# Editing a minibinder against a bacterial AdoMet activation domain-containing protein

Target sequence: MDHLMREAVRYLGYGKHAVDDQTLRLIADSFQSLQSVSSRKSVYRIFDLEQADGEYIRFGSLTVRSENLGKNLRGCDKIVLFGATLGIGVDQLLSRTSKTDMAKTVVLQACAAAFLEEYCDECQDRIQAEVETGGRYLRPRFSPGYGDFSIECQKELVRMLDCAKSIGLTLTESCMMVPSKSVTAVIGAGRAAVKCHRQGCDSCEKIDCIYRRKRDTAL

Starting binder: MEPVKLTDEEARRLLSSPYGIIPARVGDHDANPVLVFYDDKTGKYYYFRRGEFYEIPAEEVKKYR

In silico complex, binder last:
Amino acid sequence: MDHLMREAVRYLGYGKHAVDDQTLRLIADSFQSLQSVSSRKSVYRIFDLEQADGEYIRFGSLTVRSENLGKNLRGCDKIVLFGATLGIGVDQLLSRTSKTDMAKTVVLQACAAAFLEEYCDECQDRIQAEVETGGRYLRPRFSPGYGDFSIECQKELVRMLDCAKSIGLTLTESCMMVPSKSVTAVIGAGRAAVKCHRQGCDSCEKIDCIYRRKRDTAL
Amino acid sequence: MEPVKLTDEEARRLLSSPYGIIPARVGDHDANPVLVFYDDKTGKYYYFRRGEFYEIPAEEVKKYR
């Protein structure tokens, strides 16, 4: 089972349970539909990173108070601001499907999430190749709204990246992203030669890693 | 955790307006990250697992928002 298929199955909540062939075929069909309607776009900018011991992180026009982000960024002297989207065509497909087939819509939502994460990983690999020429290595992506990294920072990330003009990504008045299958994140860059797992700390074997995010309790 | 029964209108509304993915573990398995849906008429959050919707307390969702 390939990576996108495994991720979609995971998002659908199967855990270690077997997935029937009909569901697997629906997942495969859903990825084909998503590929046909997606307009993938991304943008990034690199800033100098300043960290005040234990409290404040500064980059671009932001000053952030986050223990979780500070831990993620330890040893970094640069920070990459990143935005990506699958485009509005995916939102339109989801909306059409939801009117006639609720089960397929759930599968499409999971597939779209996996498709977006794979695109972000591809973008990050290209950024990694670029910063590596300067002797730097990227940390895992860290988005506003995760951990103690305030969702309020999302507005300024979108502004600093000029996401509306560059990739068509905007925020509603309630701060939800449009198109819905979009990401904003920061990515630390430092000279430490530690390679982090692209899928984040939950997939990483290095338990004693100083960059590891704390494990959150399930509901 | 018990699944919730949603009307057809509620389910359709959730499926048309996803909230996002959060790093969470649910039930008896490690499904992290988890796909989350938000119903703006009721202010409630849900995840979907094996054909069923489950409500998530807003405080758990907002830890990651």

All structures and outcomes here come from computation, with none measured by experiment.

## P23L

Problem: What happens when leucine replaces Pro23 in the binder's first strand?

Solution: P23L outperforms the start in silico and is kept. The starting binder has no reliable placement, whereas the mutant settles with Leu23 against target Tyr11 and Ala113. Leucine probably suits both this hydrophobic patch and the strand's geometry better than proline.

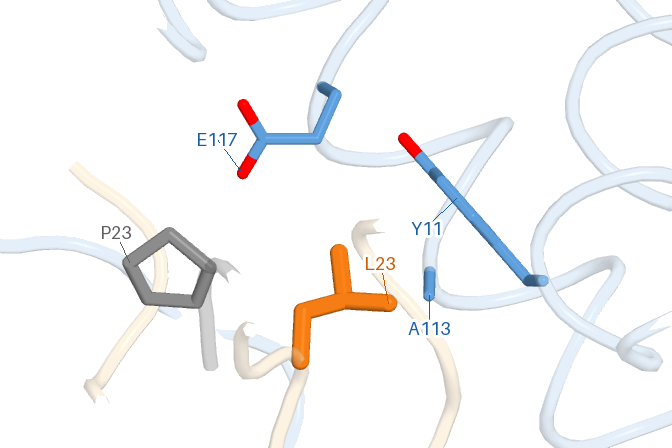
P23L near target Tyr11 and Ala113, with the old binder overlaid on the new pose (old side chain gray, new orange, target residues blue). The close-ups each come from a single predicted structure, whose polar contacts are dashed; the text counts only contacts that most of the models share.

## K63R and Y64F

Problem: How do two conservative edits in the binder's tail fare?

Solution: The pair underperforms in silico and is dropped. Binder Lys63 rests on target Tyr146, which binder Tyr64 grazes, but the mutant cannot be placed reliably. Either edit could be responsible.

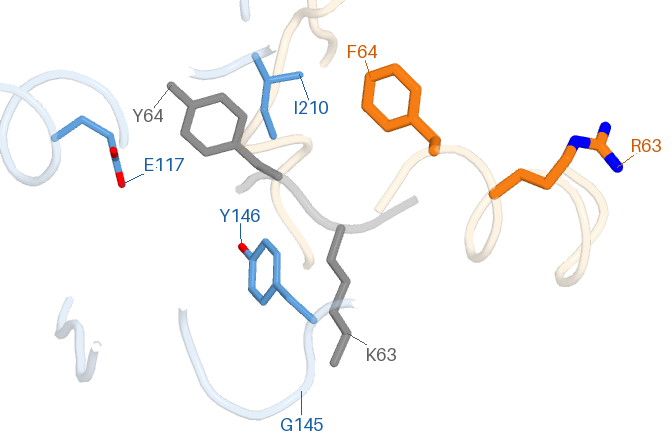
K63R and Y64F overlaid on the earlier pose, near target Gly145 and Tyr146.

## K63L

Problem: What if binder Lys63 becomes a hydrophobic leucine?

Solution: The predicted effect of K63L is negative, so lysine stays. Both side chains lie against target Tyr146, although the binder shifts. That shared contact does not explain the decline.

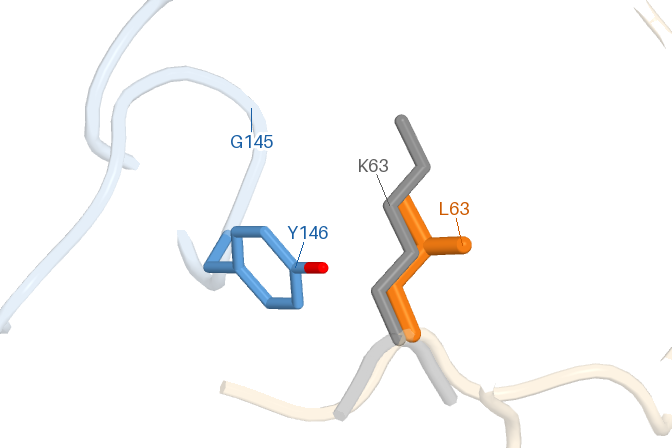
K63L beside target Gly145 and Tyr146.

## G20D and R65P

Problem: What follows from aspartate in the binder's first strand and proline at its end?

Solution: This mutant outperforms the best design so far by a wide margin in silico, and both edits carry forward. Binder Asp20 brushes target Met176, where glycine had no lasting contact. Pro65 lies on target Phe142, whereas arginine lay on Tyr146.

The binder shifts: its Tyr19 leaves target Met176 and hydrogen-bonds to Gln109, while its Arg12 and Leu23 reach target Met102 and Glu117, respectively. Proline's ring plausibly suits an aromatic neighbor, but neither edit can be credited alone.

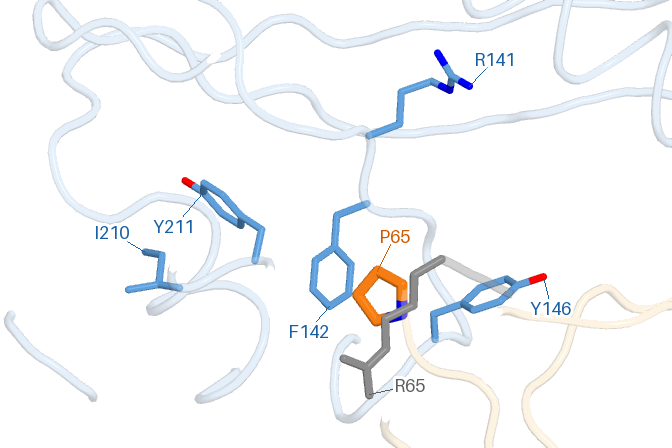
R65P near target Phe142 and Tyr146.

## I21V and V34Y

Problem: How does the binder respond to a smaller side chain in its first strand and a larger one in its second?

Solution: Together these edits have a positive predicted effect and are kept. Binder Val21 touches target Gln109, as isoleucine did. Tyr34 lies against target Gly13, whereas valine met Leu219; a flat ring may fit well over glycine's exposed backbone, though its separate contribution is unknown.

Binder Asn32 and Pro33 now engage target Arg10, and binder Leu23 trades target Glu117 for Ala113. Binder Asp30 and Asn32 release target Lys214 and Asp216, respectively.

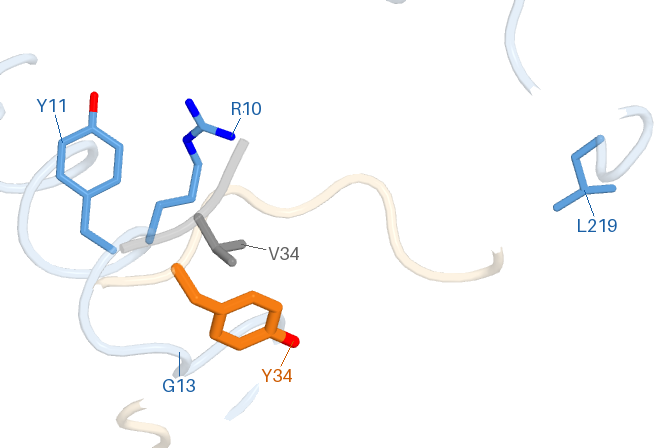
V34Y with target Arg10, Gly13 and Leu219.

## L23M and R49K

Problem: What comes of two strand edits that preserve hydrophobicity and charge?

Solution: The mutant underperforms in silico and is set aside. Binder Met23 keeps leucine's contacts with target Tyr11 and Ala113, and its backbone adds a hydrogen bond to target Tyr146. Binder Lys49 meets target Gly13, as arginine did. These contacts leave the result unexplained.

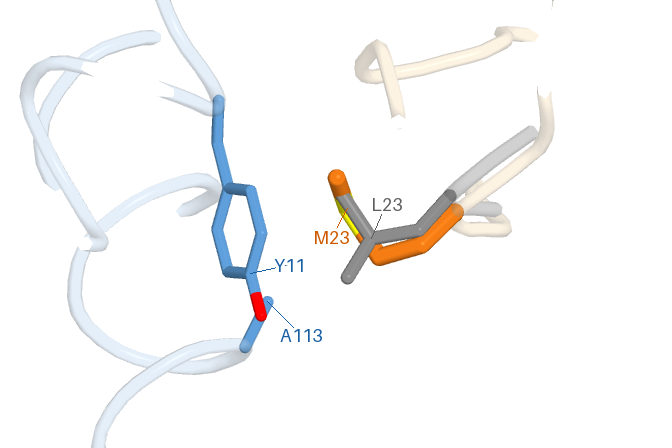
L23M beside target Tyr11 and Ala113.

## L35M and F37L

Problem: What if two hydrophobic residues in the binder's second strand change shape?

Solution: The predicted effect is strongly negative, and neither edit stays. Binder Leu35 forms a backbone-to-backbone hydrogen bond with target Tyr11 and nestles against Gln109 and Ala110, while binder Phe37 covers target Val106. The mutant has no dependable placement, suggesting that shape matters at one or both positions.

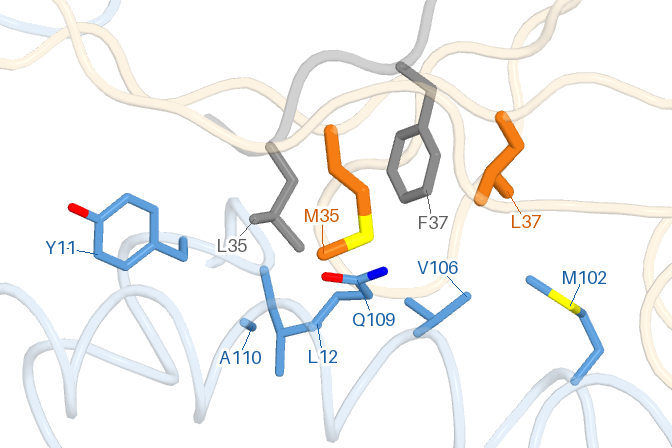
L35M and F37L with target Tyr11, Val106, Gln109 and Ala110.

## K63G

Problem: What does removing the side chain of binder Lys63 do?

Solution: K63G is essentially neutral in silico, and lysine is retained. Lys63 leans on target Tyr146 and shares a backbone hydrogen bond with Gly147; glycine only skims Tyr146. Binder Leu23 also gains target Glu117. The lysine side chain appears dispensable in this design.

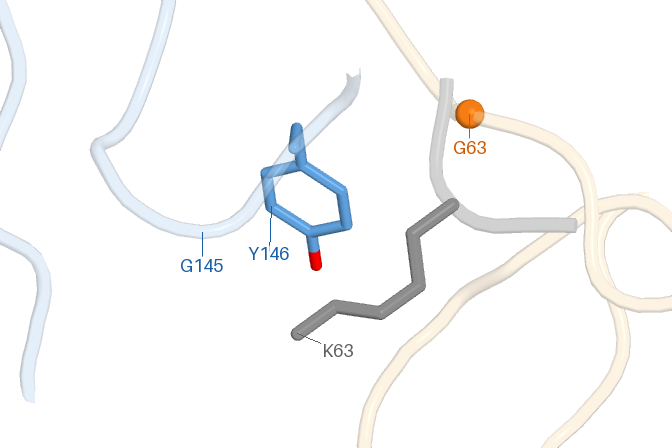
K63G beside target Gly145 and Tyr146.

## N32D

Problem: How does a negative charge at binder loop position 32 fare?

Solution: N32D underperforms the best design so far in silico and is discarded. Asparagine hydrogen-bonds to the backbone of target Arg10, whereas aspartate forms a salt bridge with that residue. Aspartate lacks the amide donor, and the charge pair may not repay its loss.

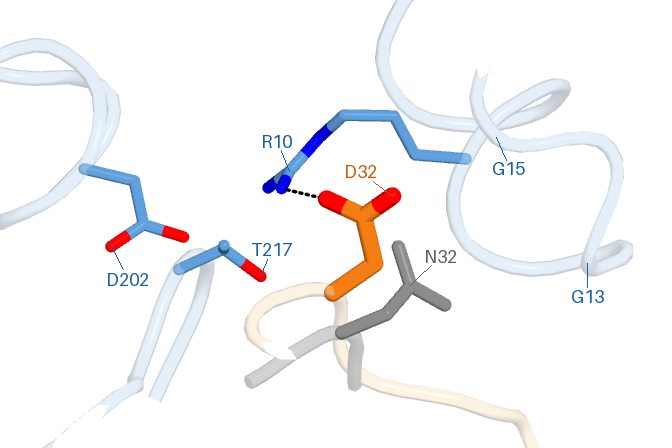
N32D near target Arg10 and Gly13.

## Y34F and R50Y

Problem: What if binder Tyr34 loses its hydroxyl while loop residue Arg50 turns aromatic?

Solution: The pair has a large negative predicted effect and is dropped. Binder Phe34 still covers target Gly13. Binder Tyr50 stays against target Tyr14 and His17 and hydrogen-bonds to both, but arginine's backbone bond to target Leu12 is gone. Binder Asn32 and Pro33 also lose their hold on target Arg10 and Tyr11. These losses may outweigh the new bonds.

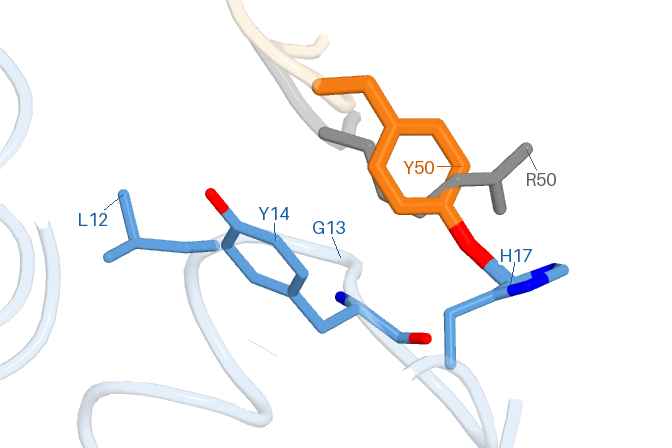
R50Y with target Leu12, Tyr14 and His17.

## D28H

Problem: What happens when histidine replaces the binder's loop residue Asp28?

Solution: D28H greatly underperforms in silico, so aspartate remains. Asp28 sits near the similarly charged target Asp216, while His28 makes a backbone hydrogen bond with target Tyr211 in a different binding arrangement. That rearrangement may cost more than relieving the repulsion gains.

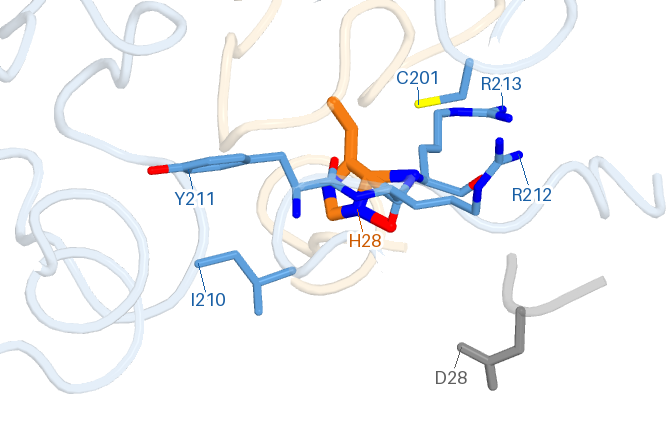
D28H near target Tyr211 and Arg213, with the old binder overlaid on the new pose.

## L23N and K63E

Problem: How does the binder take a polar residue at position 23 and a charge reversal at 63?

Solution: The predicted effect is sharply negative, and both edits are rejected. Binder Asn23 loses target Ala113 and only grazes Tyr11, while Glu63 loses steady contact with target Tyr146 and Gly147. Binder Asn32, Pro33 and Pro65 shed contacts too. Since glycine is tolerated at 63, losing leucine is a plausible cause, but glutamate's charge could also matter.

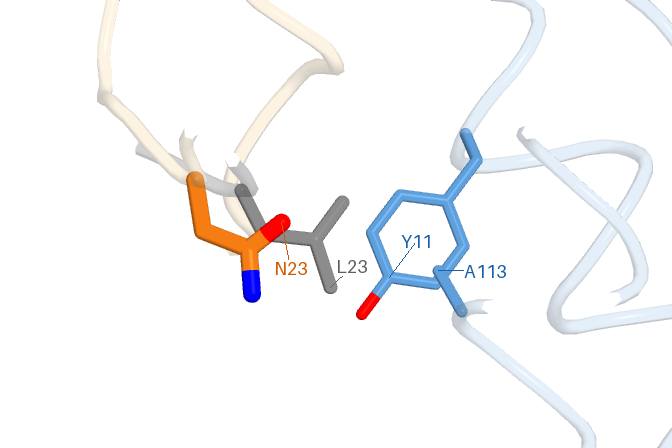
L23N beside target Tyr11 and Ala113.

## D20F and Y64A

Problem: What results from adding a ring at binder position 20 and removing one at 64?

Solution: In silico, this mutant underperforms heavily and is not kept. In the best design so far, Asp20 rests against target Met176, and Tyr64 lightly touches target Tyr146 and Gly147. The mutant finds no reliable placement. Crowding at 20 or lost support for the tail could be responsible.

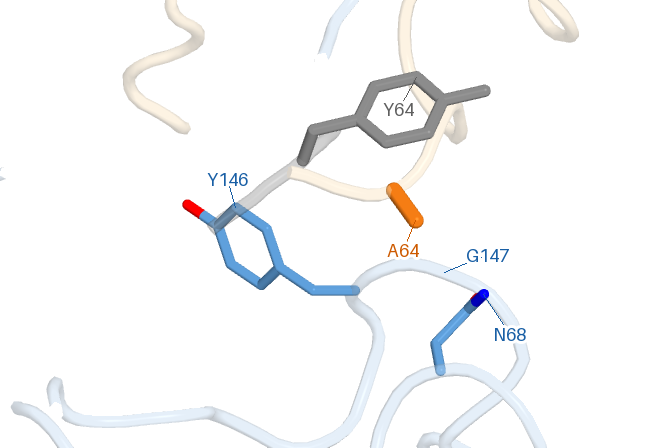
Y64A near target Tyr146 and Gly147.

## L23M and N32Y

Problem: What if methionine at binder position 23 comes with tyrosine at 32?

Solution: The combination has a strongly negative predicted effect and is dropped. Met23 keeps target Tyr11, loses Ala113 and bonds through its backbone to Tyr146. Tyr32 rests on target Arg215, giving up asparagine's bond to Arg10. Binder Pro33 and Tyr34 lose their contacts, although binder Arg50 gains a hydrogen bond to target Gly13. The bulky tyrosine may dislodge its loop, but it is not tested alone.

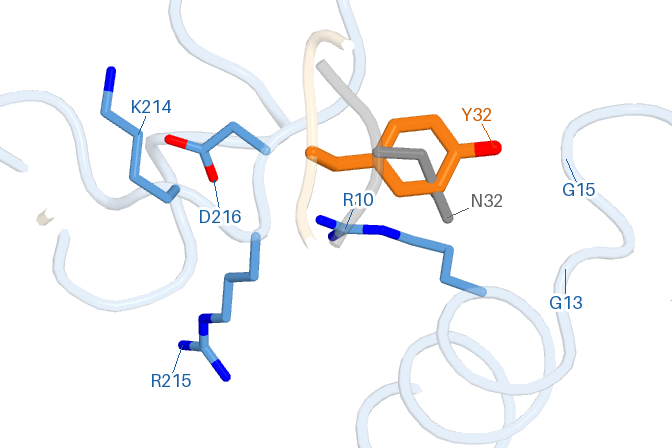
N32Y with target Arg10 and Arg215.

## F53V

Problem: How does valine compare with Phe53 in the binder's fourth strand?

Solution: F53V underperforms by a large margin in silico, so phenylalanine stays. The ring reaches target Val106, whereas valine makes no lasting contact, probably because it is too short. Binder Leu23 also slips from target Ala113 to Glu117, and binder Asn32 loses its bond to target Arg10.

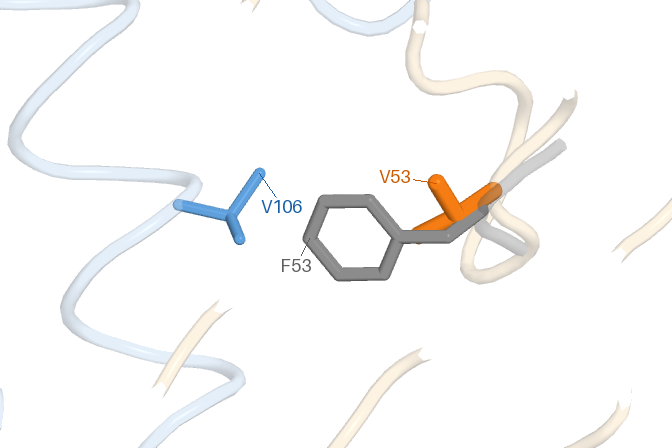
F53V beside target Val106.

## The final design

The overall best sequence: MEPVKLTDEEARRLLSSPYDVILARVGDHDANPYLVFYDDKTGKYYYFRRGEFYEIPAEEVKKYP

It carries G20D, I21V, P23L, V34Y and R65P, far outperforms the start in silico, and has a confidently predicted interface.

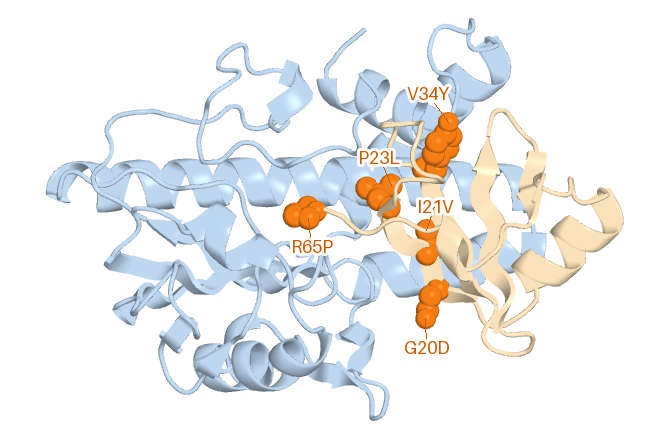
The final complex, with the target pale blue, the binder pale orange and side chains that differ from the start as orange spheres.

## What this target wants

The predictions favor well-fitted hydrophobic side chains on the binder's strands. The clearest cases are leucine at 23, against target Tyr11 and Ala113, and phenylalanine at 53, against target Val106. Binder Leu35 with Phe37, Val21 with Tyr34, and Asp20 with Pro65 are supported only as pairs.

Along target Arg10 to Leu12, the models favor hydrogen bonds to the backbone, made by the amide of binder Asn32 and the backbones of binder Leu35 and Arg50.

They disfavor proline at binder position 23, valine at 53, aspartate at 32 and histidine at 28, even though the last two look electrostatically attractive. Position 63 tolerates glycine, although leucine there fares worse in an earlier design.